Engineer: The target is a bacterial 4Fe-4S ferredoxin-type domain-containing protein. Its site mixes prolines and other nonpolar residues with acidic side chains and exposed backbone, so an antibody must cover greasy patches without stranding polar groups.

The target sequence is: MAVKIIESCVNCFACEPVCPSNAIYEAKPHFLVDSKKCTECEGDFPVFQCASICPIEGAILDSLGLAINPPGSLTGIPPEKMAEAMAELQSH

The starting heavy and light variable domains are: VH: QVQLQESGPGLVKPSETLSLTCTVSGFSINKHGLHWVRQAPGKGLEWLGVIYYFGTTLYNTPFTSRLTISVDTSKNQFSLKLSSVTAADTAVYYCARQPSTYFDHWGQGTLVTVSS VL: EIVLTQSPDFQSVTPKEKVTITCRASQSVRNRLHWYQQKPDQSPKLLIKHISESVSGIPSRFSGSGSGTDFTLTINSLEAEDAATYYCQQHHGYPVTFGQGTKLEIK

Analyst: All structures and binding effects here are model predictions, and experiments might show something different. Numbering runs sequentially along each chain, without an antibody scheme.

Engineer: Up, down or flat: how does heavy Y52R+F54G+L58F affect predicted binding?

Analyst: Down, sharply. In the starting CDR-H2, Tyr52 rests on target Phe13 and Ala14, Phe54 on target Val10 and Ile56, and Leu58 on target Ile53. The variant has no reliable pose. Lost nonpolar packing is a plausible cause, but no single swap can be blamed.

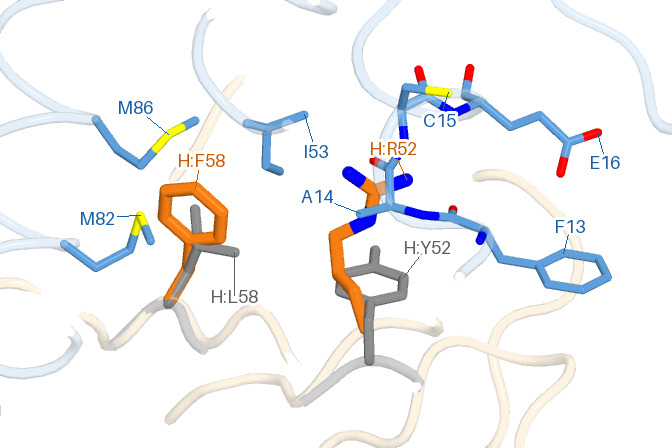
Heavy Y52R+L58F on the earlier pose near target Phe13, Ala14 and Ile53, with old side chains gray, new ones orange and target residues blue. Here and below, any dashes link polar atoms that lie close in one sampled model; the text follows the consensus of the predictions, so the two can differ.

Engineer: Does light Y94N give better affinity than the start?

Analyst: No, far poorer predicted affinity. This CDR-L3 tyrosine lies against target Val18, and small, polar asparagine may be unable to cover it. The variant cannot be placed confidently.

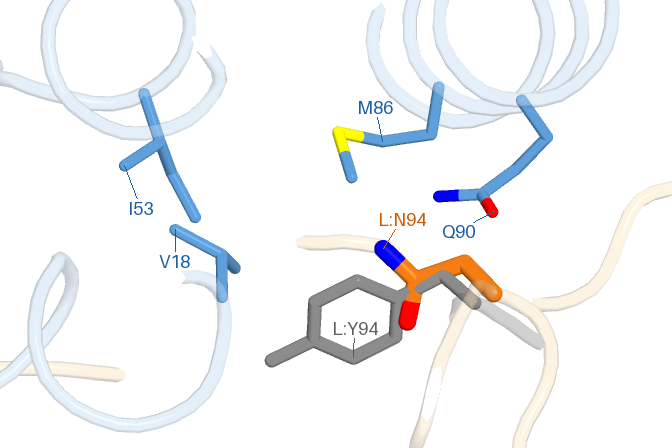
Light Y94N on the earlier pose, near target Val18 and Ile53.

Engineer: How does heavy Y52V+Y59N change affinity?

Analyst: It is predicted to lower it greatly, leaving no dependable pose. Valine removes the ring beside target Phe13 and Ala14. Heavy Tyr59 has no steady target contact, though replacing it could matter indirectly.

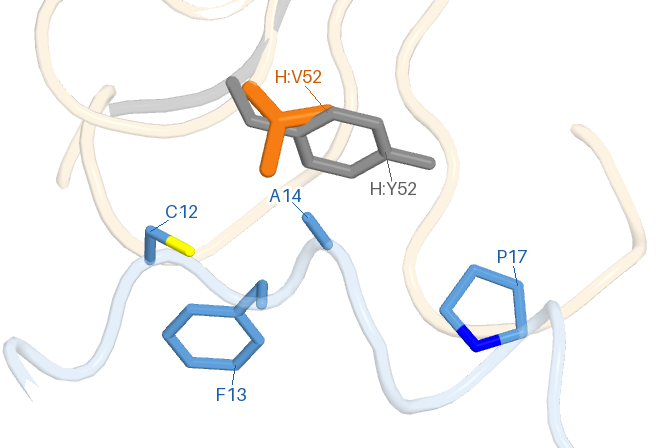
Heavy Y52V on the earlier pose, near target Phe13 and Ala14.

Engineer: Up, down or flat for heavy T56K with light R32K+H92Y?

Analyst: Up in the prediction, making this the current lead. The pose shifts. Light Tyr92 gives up histidine's contact with target Pro20, stays against Asp44 and Phe45, and adds hydrogen bonds to Asp44's side chain and backbone. Light Lys32, in CDR-L1, preserves arginine's hydrogen bonds to target Asn22 and the Cys19 backbone. Heavy Lys56 settles against target Ile53, which threonine only grazes. Any of these swaps may contribute.

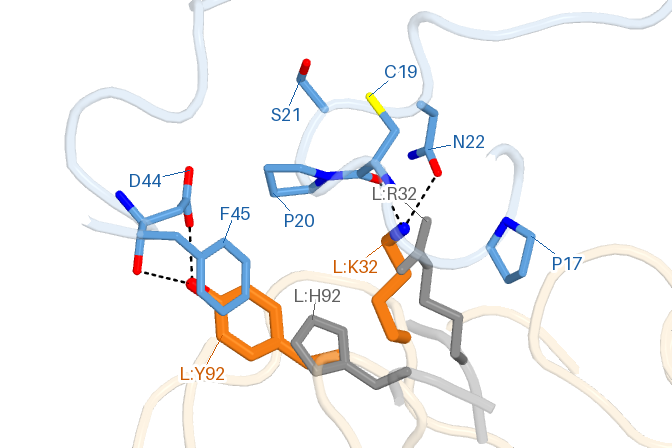
Light R32K+H92Y with target Cys19, Asn22, Asp44 and Phe45.

Engineer: Does heavy N30F with light R30L bind better than the current lead?

Analyst: No, its modelled affinity is much poorer. Light Arg30 forms a salt bridge with target Asp44 and hydrogen-bonds to the Pro20 backbone. Leucine can do neither and merely brushes target Asn22. Heavy Phe30 reaches target Ala85, but the pose moves and heavy Tyr52 leaves target Phe13. The new packing apparently cannot repay the losses.

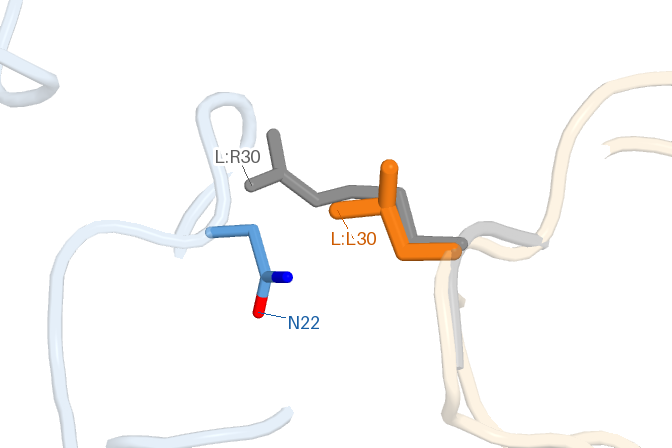
Light R30L near target Asn22, with the old binder laid onto the new pose.

Engineer: How does heavy Y52M with light Y94V change affinity?

Analyst: A steep fall is predicted, with no trustworthy pose. Light Tyr94 only skims target Val18 and Ile53 in this lead, so losing the heavy ring against target Phe13 may matter more, though the swaps aren't separated.

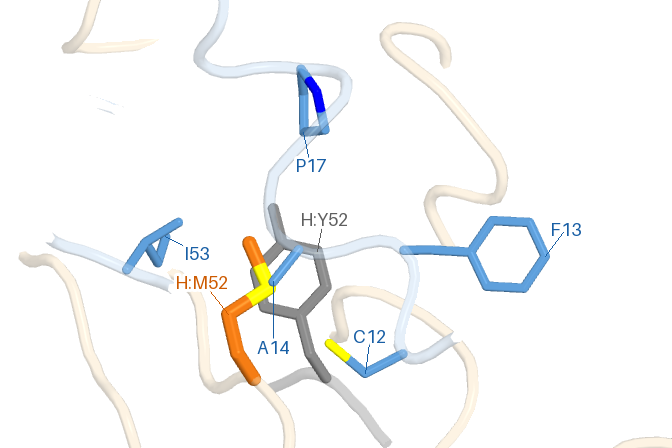
Heavy Y52M with target Phe13, Ala14 and Pro17.

Engineer: Up, down or flat for heavy H32L+F54M?

Analyst: Far down, as computed. Heavy His32, in CDR-H1, touches target Phe13, and heavy Phe54 touches target Val10. Both rings become nonaromatic chains, but without a credible pose the cause stays unclear.

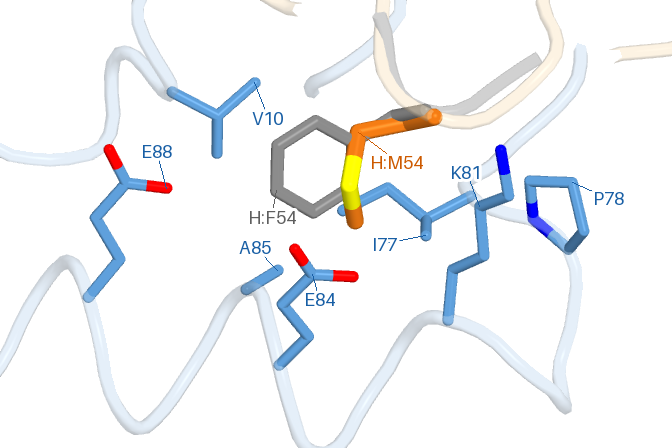
Heavy F54M on the earlier pose, near target Val10 and Ile77.

Engineer: Does heavy F54I with light P95E give better affinity?

Analyst: Yes, better predicted affinity, and both swaps carry forward. Heavy Ile54 keeps target Val10 and adds Pro55, suggesting that a branched nonpolar chain fits there. Light Glu95, like the proline, makes no steady contact. However, the pose shifts, and neighbouring Tyr94 now presses on target Gln49 and Ile53 and hydrogen-bonds to the Gln49 backbone. Removing proline may let CDR-L3 adjust.

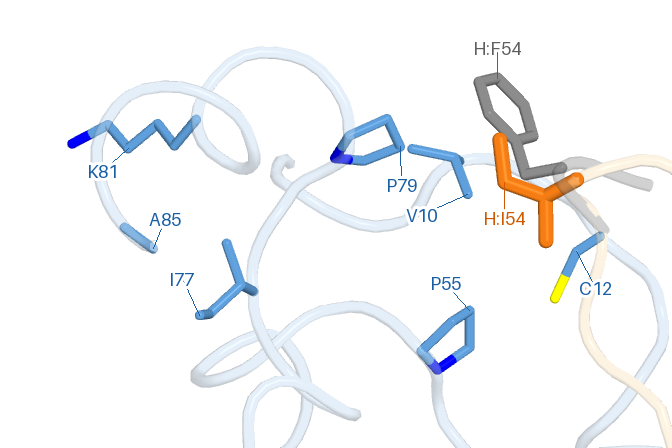
Heavy F54I with target Val10, Pro55 and Ile77.

Engineer: How does heavy Y52F with light N31Y+H91E change affinity?

Analyst: It is expected to lower it substantially. Heavy Phe52 retains target Phe13 and Ala14, and light Tyr31 gains backbone hydrogen bonds to target Cys19 and Asn22. But light Lys32 loses its hold on target Pro20 and Asn22, bonding to the Pro17 backbone instead. Light Glu91 hardly reaches target Pro17. Crowding in CDR-L1, the added negative charge or the missing heavy-chain hydroxyl could be responsible.

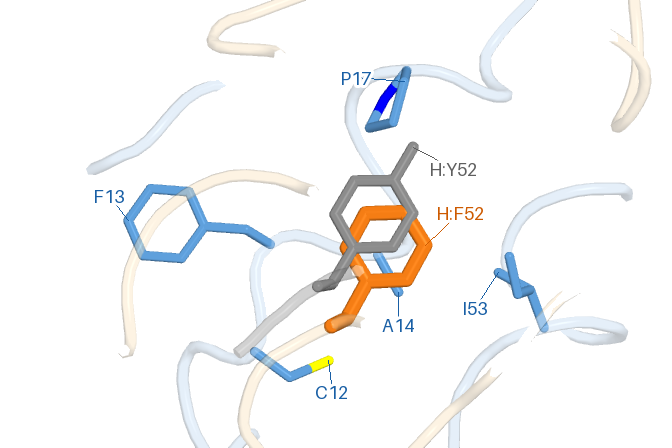
Heavy Y52F with target Phe13, Ala14 and Pro17.

Engineer: Up, down or flat for heavy K31M+Y52F with light Y92G?

Analyst: Down heavily in the model, with no reliable placement. Methionine cannot keep heavy Lys31's salt bridge to target Glu26, and glycine removes the side chain that meets target Asp44 and Phe45. Their separate costs are unknown.

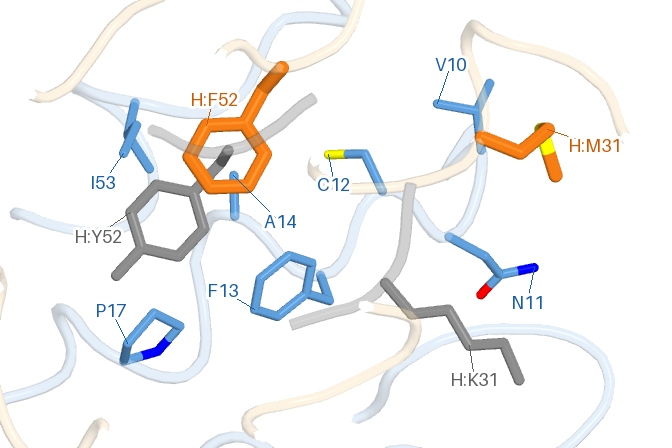
Heavy K31M+Y52F with target Cys12, Phe13 and Ala14.

Engineer: Does heavy G55I improve on the current lead?

Analyst: No, predicted affinity is poorer. This CDR-H2 glycine has no steady contact, while isoleucine reaches target Pro55, Ile77 and Ala85. Meanwhile heavy Ile54 loses target Val10. The extra bulk may displace its neighbour, or the loop may need glycine's flexibility.

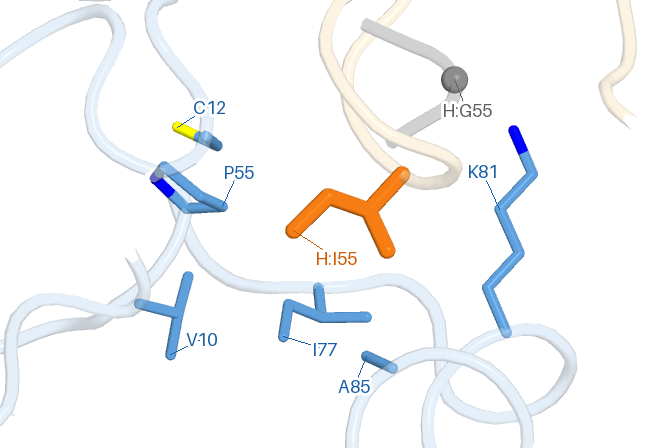
Heavy G55I with target Val10, Pro55, Ile77 and Ala85.

Engineer: How does light H91R change affinity?

Analyst: It is predicted to raise it, and this becomes the current lead. Histidine scarcely touches target Pro17, whereas arginine lies against it, probably thanks to its longer reach from CDR-L3. The gain comes even though heavy Lys31 loses its salt bridge to target Glu26.

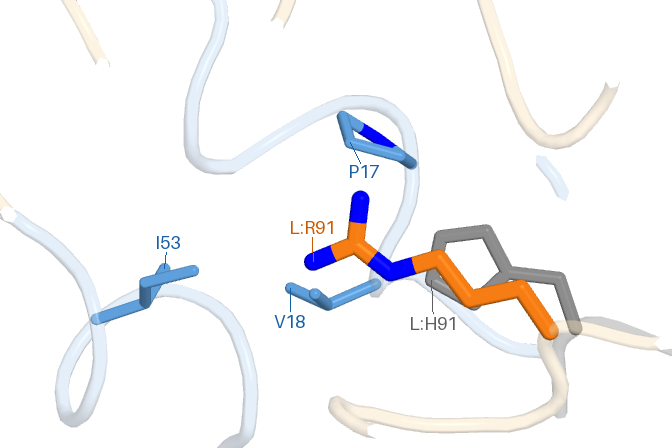
Light H91R with target Pro17 and Val18.

Engineer: Up, down or flat for heavy H32R+I54E?

Analyst: Down, by prediction. Arginine only grazes target Phe13, where histidine sits snugly. Heavy Ile54 now lies among target Pro55, Ile77 and Met86, whereas glutamate meets Val10 instead, perhaps because charge suits that greasy patch poorly. Heavy Tyr53 also loses its hydrogen bond to the target Val10 backbone.

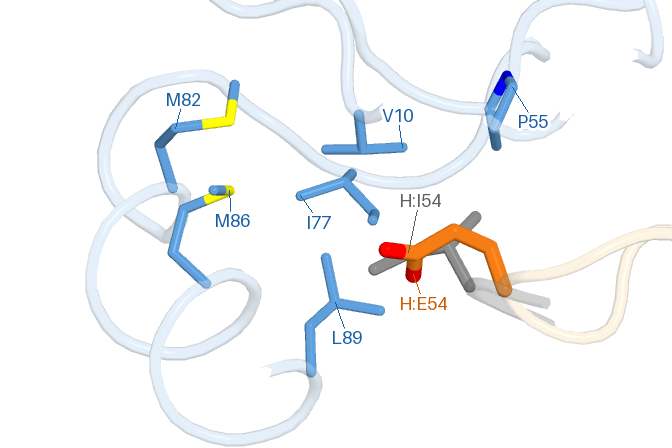
Heavy I54E with target Val10, Pro55, Ile77 and Met86.

Engineer: Does heavy Y52W+I54A give better affinity?

Analyst: No, far poorer computed affinity. Tryptophan adds a hydrogen bond to the target Phe13 backbone and reaches Ile53, but loses Cys12. Alanine keeps target Pro55 while giving up Ile77 and Met86. One position may be overfilled and the other underfilled.

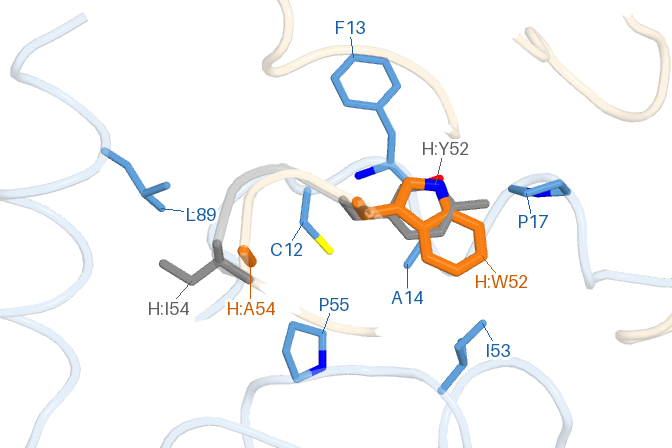
Heavy Y52W+I54A with target Phe13, Ile53 and Pro55.

Engineer: How does light K32Y change affinity?

Analyst: It lowers predicted affinity markedly. Tyrosine leans on target Pro17, abandoning lysine's contacts with Cys19, Pro20 and Asn22. The pose shifts, and CDR-H2 loses contacts with target Val10, Phe13 and Pro55. This suggests that the lysine helps position the whole antibody.

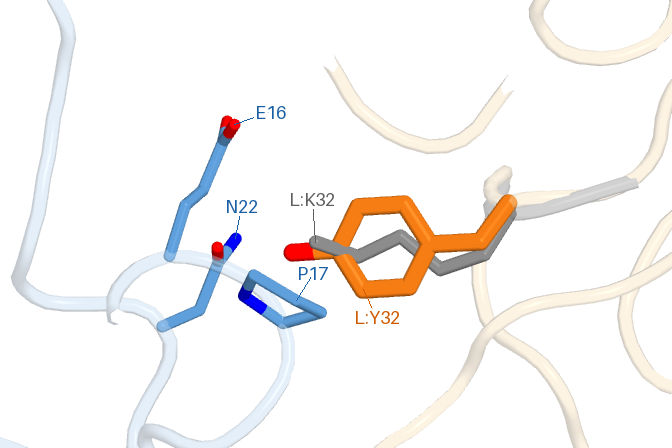
Light K32Y near target Pro17 and Asn22, with the old binder laid onto the new pose.

Engineer: Up, down or flat for light Y92H+Y94T?

Analyst: About flat in the prediction, so the current lead stays. Histidine keeps the hydrogen bond to target Asp44 and the contact with Phe45. Threonine only brushes target Val18 and Gln49, and light Arg30 and Lys32 stop packing against target Pro20. The contacts don't explain why these losses cost so little.

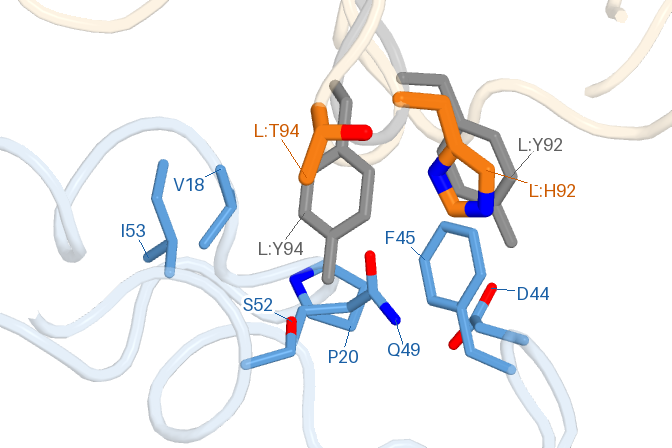
Light Y92H+Y94T with target Val18, Asp44, Phe45 and Gln49.

Engineer: Which design is best overall?

Analyst: The one carrying heavy F54I+T56K and light R32K+H91R+H92Y+P95E. It is predicted to bind far better than the start, with moderate confidence in its interface.

Its sequence is: VH: QVQLQESGPGLVKPSETLSLTCTVSGFSINKHGLHWVRQAPGKGLEWLGVIYYIGKTLYNTPFTSRLTISVDTSKNQFSLKLSSVTAADTAVYYCARQPSTYFDHWGQGTLVTVSS VL: EIVLTQSPDFQSVTPKEKVTITCRASQSVRNKLHWYQQKPDQSPKLLIKHISESVSGIPSRFSGSGSGTDFTLTINSLEAEDAATYYCQQRYGYEVTFGQGTKLEIK

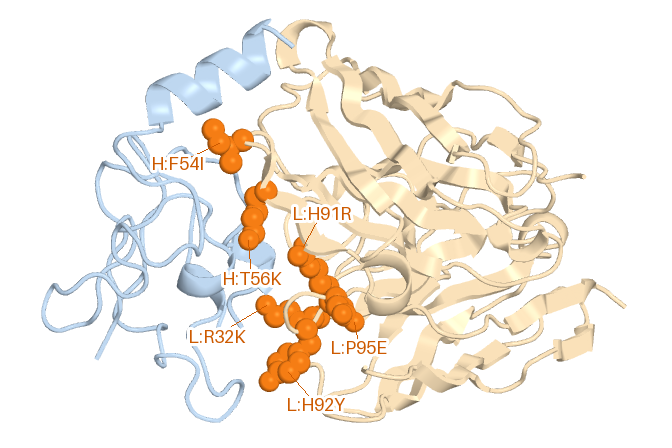
The final complex, with the target pale blue, the binder pale orange and side chains changed from the start as orange spheres.

Engineer: What does this target want from a binder?

Analyst: On the light chain, the predictions favor long, positive side chains: Arg30 at target Pro20 and Asp44, Lys32 at target Cys19 and Asn22, and Arg91 against target Pro17. Light 92 suits a hydrogen-bonding ring, tyrosine or histidine, beside target Asp44 and Phe45. Light Tyr94 covers target Val18, Gln49 and Ile53, though threonine is tolerated in one pairing.

On the heavy chain, they favor His32 and Tyr52 around target Phe13, nonpolar Ile54 by target Pro55, and Lys56 and Leu58 against target Ile53. Every variant replacing heavy Tyr52 fares far worse, although each carries other swaps.

Single swaps argue against tyrosine at light 32, isoleucine at heavy 55 and, in the starting design, asparagine at light 94. Combined swaps caution less directly against losing light Arg30 or putting a tiny or acidic residue at heavy 54.